# Mutating a minibinder against AlgF

The target is the alginate biosynthesis protein AlgF from Rhodobacterales.

Target sequence: MISLEFRILCIAVAFWAASSALAQDNSLYTEAASDDASFVRFVGFQGGTLASFAGKTFDLSLVDAGAYIPVSSSTLEDVPAGRFQTVLRKVDGSVVTVVEAARNRQTKVFLFLINTTQQPLELRLADNSATVIEAVPSGESGQRGVNPVSVSLGVFAQGADNPLGAFDVQLQRGQNLSFVATEQGIELIENSFGPVAK

Starting binder, 81 residues: DALARYRRLEAEIREHLREVQALDTPAWRRLSSEEKAAILEEKENQLAALLEELGETGHPQVDYVIDISFAVFRKIARRLR

Predicted starting complex, target first:
């Protein structure tokens, strides 16, 4: 139960608390990203690990695995504002950085295919009846905006009849999914955001 | 000015989300599941319209704001159901 004095204080404190409290988990607001922010996520790193990207060190213990970290592009080397990137650590310890495909600015569900394998991949309906994301070259990403739907999707090597991995998904508006492909398999990640990097 | 429009829309989106969060009252809890769903659908549609206008500004942050706003809305709506 919140008193009137506490509600007034929460409005004033919520201005400050929106800056700090929202930065701590998946609360109502993350701390506002700066106008020049870019967004990087780290996939395949172990929790509590420090990781380097674009000249800056990130403390991955502060963020849920695979969540995008908003970070001012002025603190990074050669990263423009608004760019989304996936930094993936493979099982052999090598690190691959993929610039993610730009969005179409529609208010839909976005599917992303992040291809860190050596071969072109595409996203199709799992029964191979339609292509959703056309062939994505090695080291690149593709995207497709779709309407909210329940669907079975598969990641295929270009020209293959059988998927490398298949998934049943239920999609709601704003529930974006990434299919992250490595030689070990396909990881499905629901896109989320962590605290703003300092 | 496109930057000024972006900032006004971004502020309106934040206020809209605060208004949705503020729905969590005793009166809200007495509503049926159907009534709650109808109101939340309308709030989601209003949010989507604001985000579409935001996207027209071309600001570098529009993709992030669209994503985070829907994610925040979904979290609020889950708690309200």

All structures and binding outcomes here are computer predictions, not measurements.

## 1. K43A

Would K43A be expected to tighten or loosen the starting binder's grip on the target? Loosen it, so the starting design remains the baseline. K43, in the binder's third helix, has no lasting contact with the target. The alanine meets target F6, the binder settles into a different position, and its D63 gains a salt bridge to target R105. These added contacts do not explain the setback.

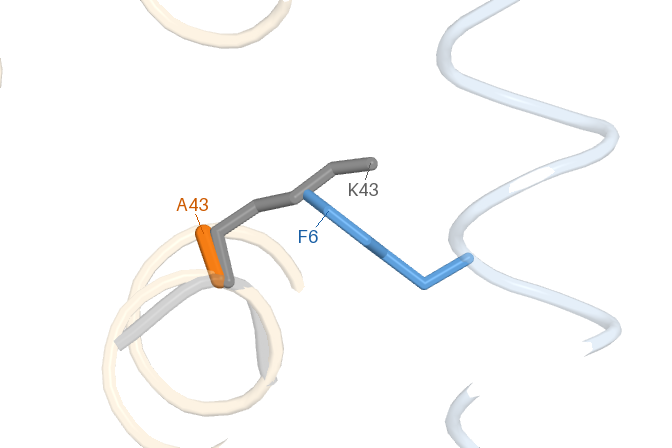
K43A near target F6, with the old binder laid onto the new pose, the old side chain gray, the new one orange and target residues blue. Here and below, any dashes link polar atoms that lie close in one sampled model; a bond that most other predictions lack is treated as absent in the text.

## 2. E44I/G58A

Is the E44I/G58A mutant predicted to bind more strongly than the baseline? No, about equally, and neither mutation is kept. In the third helix, E44 only grazes target R173, whereas isoleucine rests against it. Loop position 58 brushes target R105 as either glycine or alanine. Binder S69 gains a hydrogen bond to target Y29, but binder F70 loses R173, so gains and losses may cancel.

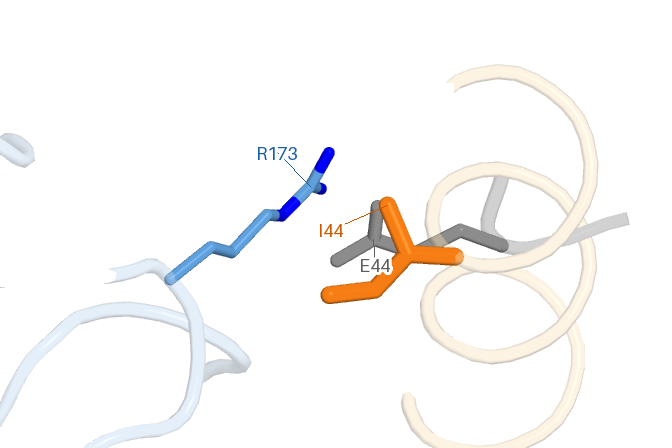
E44I beside target R173.

## 3. P26T

What is the predicted verdict on P26T: a help, a hindrance or neither for binding? Neither, really, and the baseline stands. Position 26 lies in the binder's second helix, where neither proline nor threonine keeps in touch with the target. Its distance from the interface probably explains why even replacing a rigid proline matters little.

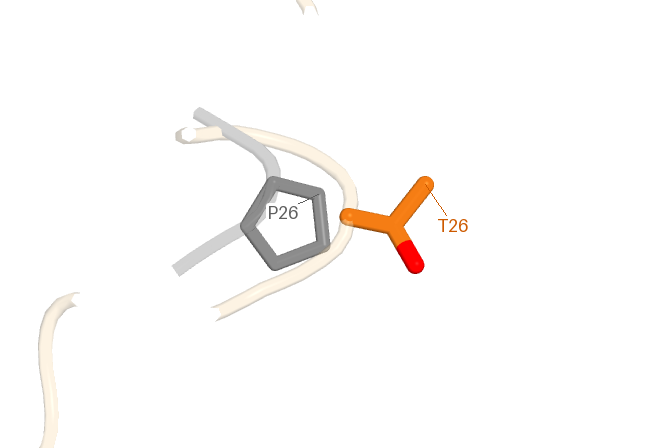
P26T, with no target residue close enough to be drawn.

## 4. R7L

Would R7L tighten or loosen the modelled grip? Loosen it, so the arginine stays. From the binder's first helix, R7 forms a salt bridge with D35 in a target loop. Leucine is shorter and uncharged, and it finds no lasting partner on the target. The missing charge pair is the likely cost.

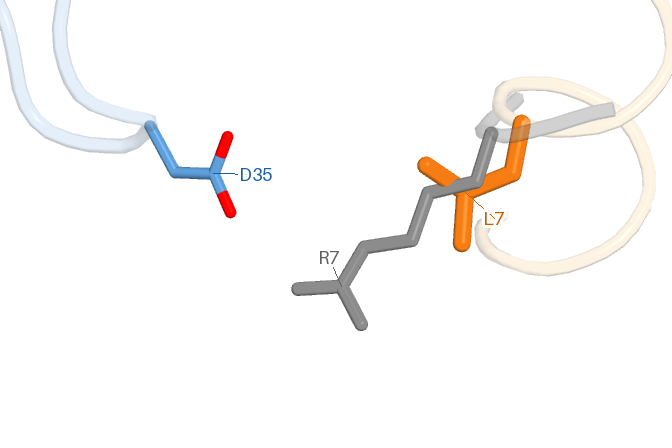
R7L and target D35.

## 5. V72M

Is the V72M mutant a stronger predicted binder than the baseline? No, it is equivalent and is set aside. In the fourth helix, V72 just skims target S27. The longer, flexible methionine reaches target L28, and the binder sits differently on the target. The new hydrophobic pairing is chemically reasonable but brings no apparent net benefit.

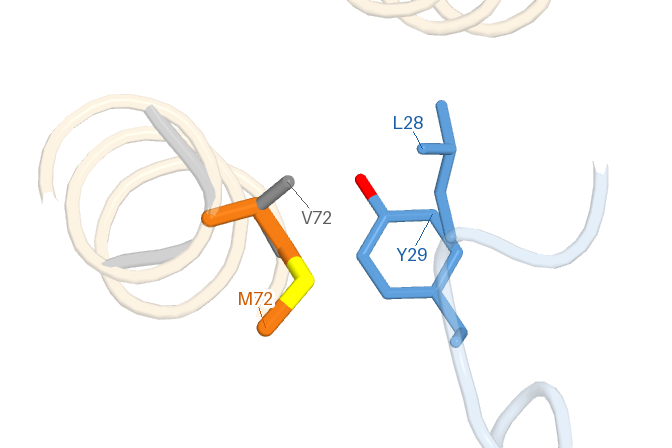
V72M near target L28 and Y29, with the old binder laid onto the new pose.

## 6. N45T/F70K

Does N45T/F70K help predicted binding, hinder it or do neither? It hinders, and both mutations are dropped. N45, in the third helix, gives up a faint contact with target R173. F70, in the fourth, lies against target T107, R173 and G174, while lysine only grazes R173 and G174. The binder moves, and its D67 loses a hydrogen bond to target N176. Replacing an aromatic ring with a positive charge beside an arginine is a plausible cause, though the two mutations cannot be judged separately.

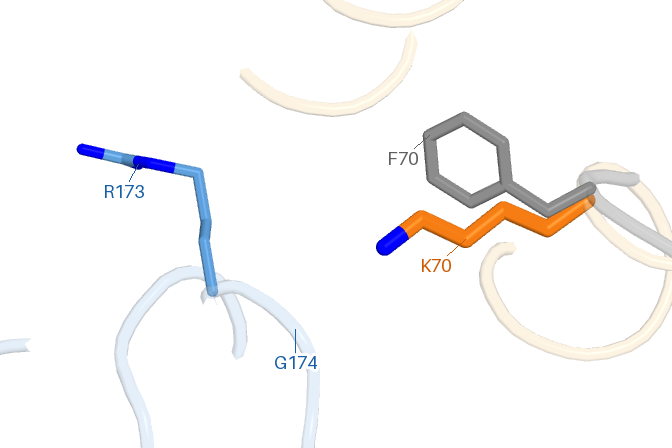
F70K near target R173 and G174, with the old binder laid onto the new pose.

## 7. R74Q

Should R74Q be expected to tighten or loosen the binder's hold? Neither, likely, so the baseline is unchanged. R74, in the fourth helix, forms a salt bridge with target E190, hydrogen-bonds to the backbone of G174 and leans on Q175. Glutamine trades all this for a hydrogen bond to the backbone of target R173. The even outcome suggests that this salt bridge is dispensable.

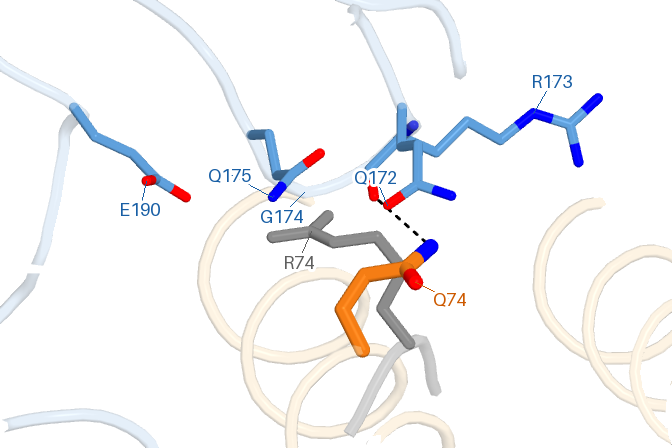
R74Q among target Q172, R173, G174, Q175 and E190.

## 8. H59Y

Does the H59Y mutant come out as a stronger predicted binder? No, a weaker one, and histidine is retained. H59, in the loop before the fourth helix, sits against target D35. Tyrosine loses that contact, and nearby binder Q61 loses its hydrogen bonds to the backbone of target D35 and A37. The larger ring may fit poorly enough to unsettle its neighbor.

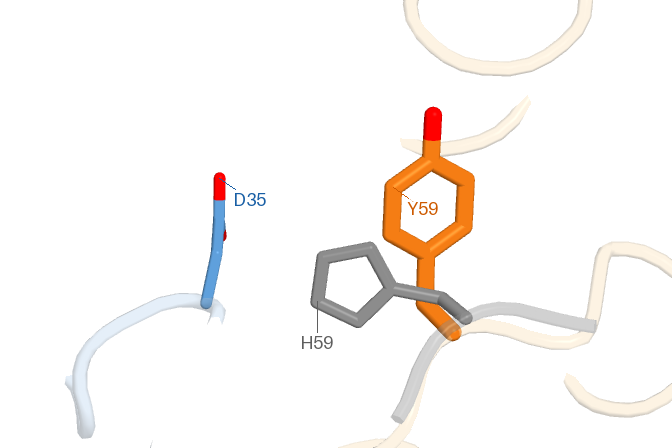
H59Y and target D35.

## 9. E44P/Y64F

Is E44P/Y64F predicted to be a help, a hindrance or neither? A hindrance, and it is discarded. In the baseline, E44 brushes target R173, while Y64, in the fourth helix, nestles against target A33, F39 and F193. The mutant cannot be placed reliably on the target, so its contacts are unknown. Proline may disrupt the third helix, and phenylalanine lacks tyrosine's hydroxyl group, but the pair does not reveal which change matters.

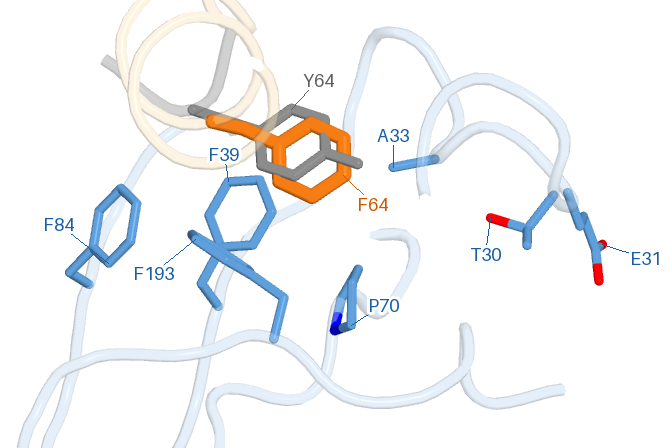
Y64F with surrounding target residues, including A33, F39 and F193.

## 10. D67E

Would D67E tighten or loosen the predicted grip? Tighten it, and this mutant becomes the baseline. D67, in the fourth helix, forms a salt bridge with target R103, hydrogen-bonds to N176 and touches F193. Glutamate preserves these interactions and also lies snugly against N176. Its extra methylene group probably lets the same charge reach its partners more comfortably. Elsewhere, binder R74 gains contact with target Q172, while binder P60 leaves target A81.

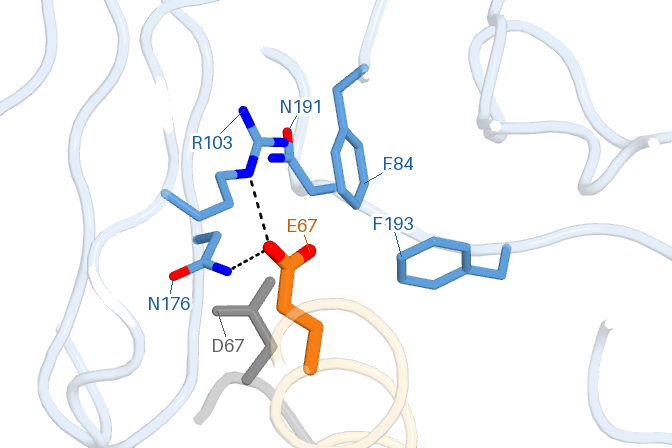
D67E among target F84, R103, N176, N191 and F193.

## 11. V65F

Is the V65F mutant expected to bind more strongly than the D67E baseline? No, much the same, and it is not carried forward. V65, in the fourth helix, scarcely reaches target Y29, whereas phenylalanine sits against it. Binder S69 and V72 also gain contacts with Y29. An aromatic ring is a natural neighbor for tyrosine, yet a busier interface does not translate into an improvement here.

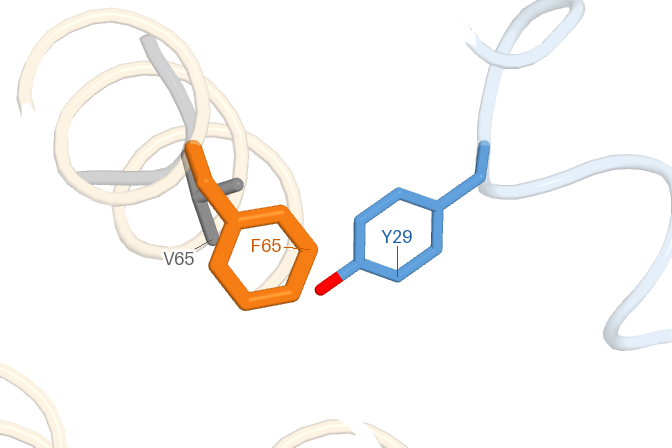
V65F beside target Y29.

## 12. E44A

How does E44A affect predicted binding: does it help, hinder or neither? It hinders, so glutamate stays. In this baseline, E44 rests against target R173, which the short alanine can only graze. The binder repositions, and its R74 loses a hydrogen bond to the R173 backbone. Since the earlier mutant containing isoleucine here held level, side-chain bulk may matter as well as charge.

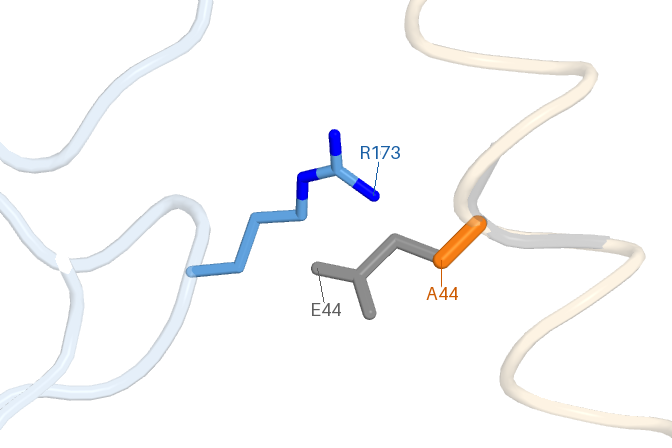
E44A near target R173, with the old binder laid onto the new pose.

## 13. S69A

Would S69A leave the modelled grip tighter or looser? Looser, and serine is kept. S69, in the fourth helix, touches target Y29 only lightly, and alanine loses even that. The binder changes position, its E67 loses the salt bridge to target R103, and its R74 comes away from target Q175. Those losses may account for the result, though it is unclear how removing one hydroxyl group brings them about.

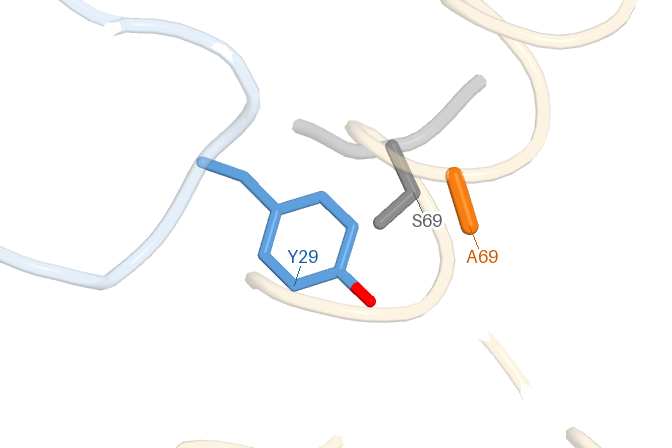
S69A near target Y29.

## 14. R74L

Is the R74L mutant a stronger binder than the baseline, as predicted? Yes, stronger, and R74L joins D67E in the new baseline. Leucine gives up arginine's salt bridge to target E190 and its hydrogen bonds to the backbone of R173 and G174, lying instead along Q172, G174 and Q175. Binder E44 and K75 gain salt bridges to target R173 and D25 respectively, although binder E67 loses its hydrogen bond to target N176. Given that glutamine made no difference earlier, a nonpolar fit against this loop seems more useful than simply removing the charge.

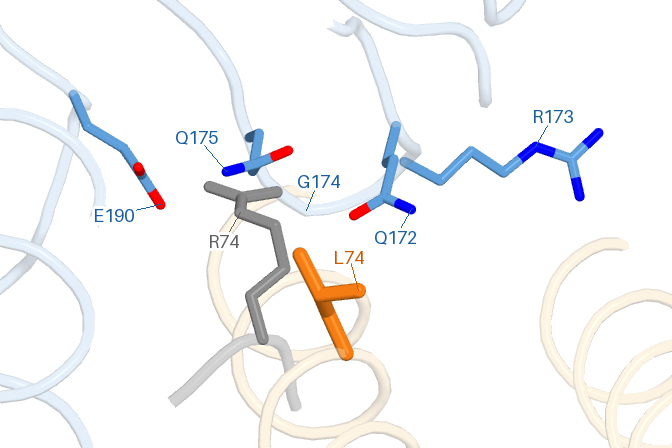
R74L among target Q172, R173, G174, Q175 and E190.

## 15. I68Q

Would I68Q count as a help, a hindrance or neither for modelled binding? A hindrance, so the baseline stands. From the fourth helix, I68 contacts the hydrophobic target residues L28 and F193. Glutamine keeps only F193, while binder L17 loses target Y29 and binder K75 loses its salt bridge to target D25. A polar amide probably suits this greasy patch poorly, loosening contact along the target's helix.

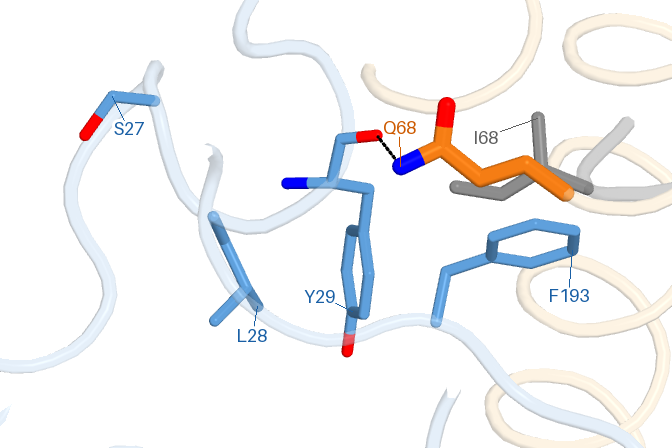
I68Q among target S27, L28, Y29 and F193.

## 16. R7G/L17G

Is R7G/L17G expected to tighten or loosen the grip? Loosen it greatly, and neither mutation is kept. Both lie in the first helix. Position 7 loses its salt bridge to target D35, and position 17 goes from resting on target Y29 to merely skimming it. Glycine offers no side chain and also tends to destabilize helices. R7L suggests that the lost salt bridge contributes, but the share due to L17G is unknown.

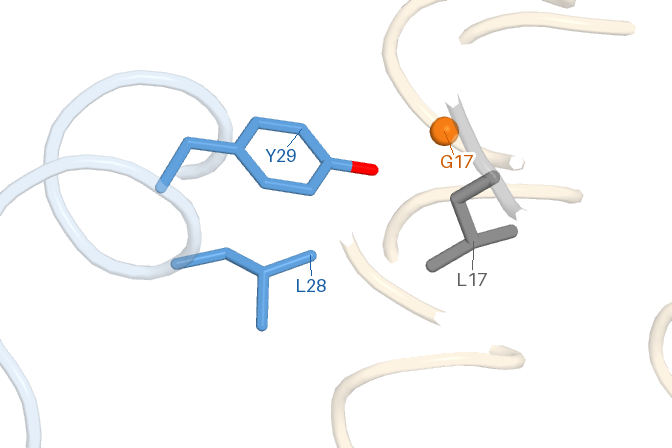
L17G near target L28 and Y29.

## 17. R7K

Does the R7K mutant outdo the baseline in predicted binding? No, the two are equivalent, and arginine remains. Lysine preserves the salt bridge to target D35, although binder K75 loses its own to target D25. Set beside the leucine and glycine mutants, this suggests that position 7 needs a long, positively charged side chain, and that either arginine or lysine will serve.

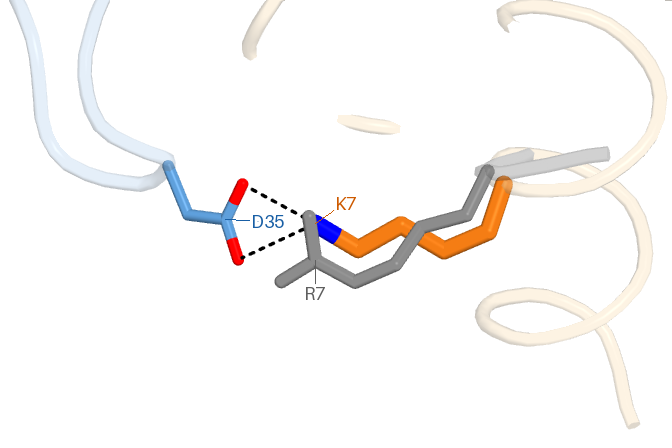
R7K paired with target D35.

## 18. Q61L/D63P

What is the computed verdict on Q61L/D63P: a help, a hindrance or neither? A help, and both mutations enter the baseline. They sit at the start of the fourth helix. Leucine stays against target D35 and A37, but gives up glutamine's hydrogen bonds to their backbone and its contact with F39. Proline stays against target R103 and R105, without aspartate's hydrogen bond to the R105 backbone. Binder E67 gains a hydrogen bond to target N191, and binder A71 meets target G174. Proline is often comfortable in a helix's first turn and may steady it, but neither mutation can be credited alone.

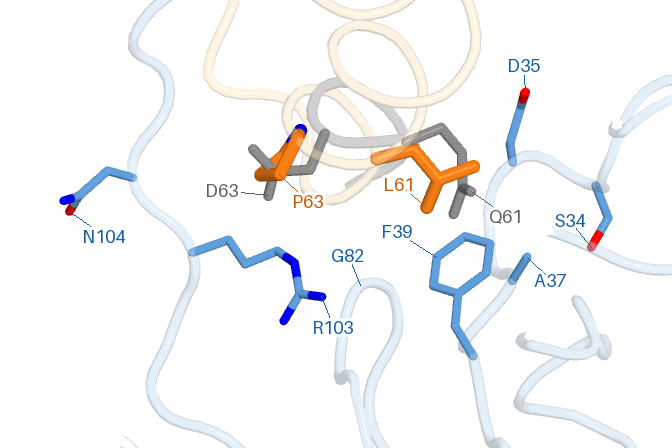
Q61L/D63P with surrounding target residues, including D35, A37, F39 and R103.

## What the predictions favor

The best design combines Q61L, D63P, D67E and R74L. It is predicted to bind far better than the starting design, and its interface is modelled with confidence.

Final binder: DALARYRRLEAEIREHLREVQALDTPAWRRLSSEEKAAILEEKENQLAALLEELGETGHPLVPYVIEISFAVFLKIARRLR

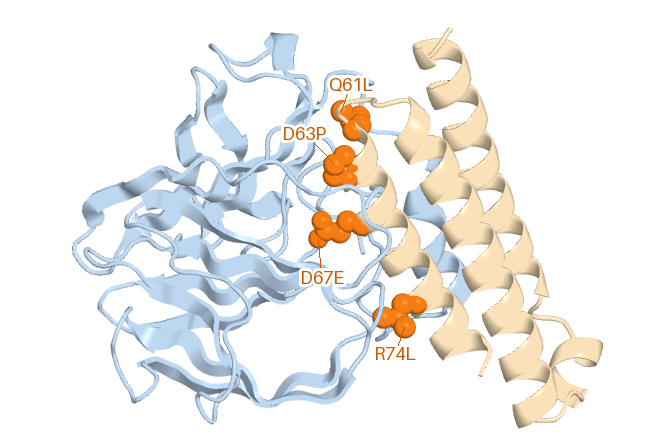
The whole final complex, with the target pale blue, the binder pale orange and the side chains that differ from the start as orange spheres.

The binder's fourth helix carries most of the interface. The predictions favor glutamate at 67, facing target R103, N176 and N191, and hydrophobic side chains at 68 and 74, against target F193 and the Q172–Q175 loop respectively. Leucine at 61 and proline at 63 are favored as a pair. Y64 and F70 provide broad aromatic contacts and seem worth keeping, although each was changed only alongside another residue.

Around that helix, the predictions favor a positive charge at binder position 7 for target D35, histidine at 59 beside the same aspartate, and a substantial side chain at 44, such as glutamate, for target R173. Binder L17 covers target L28 and Y29. Extra bulk at binder 65 or 72 brings no predicted gain.

The changes to avoid in the binder are removing the charge at 7, putting glutamine at 68 or tyrosine at 59, and trimming 43, 44 or 69 to alanine. The combinations that put glycines in the first helix, proline at 44 or lysine at 70 also fare poorly.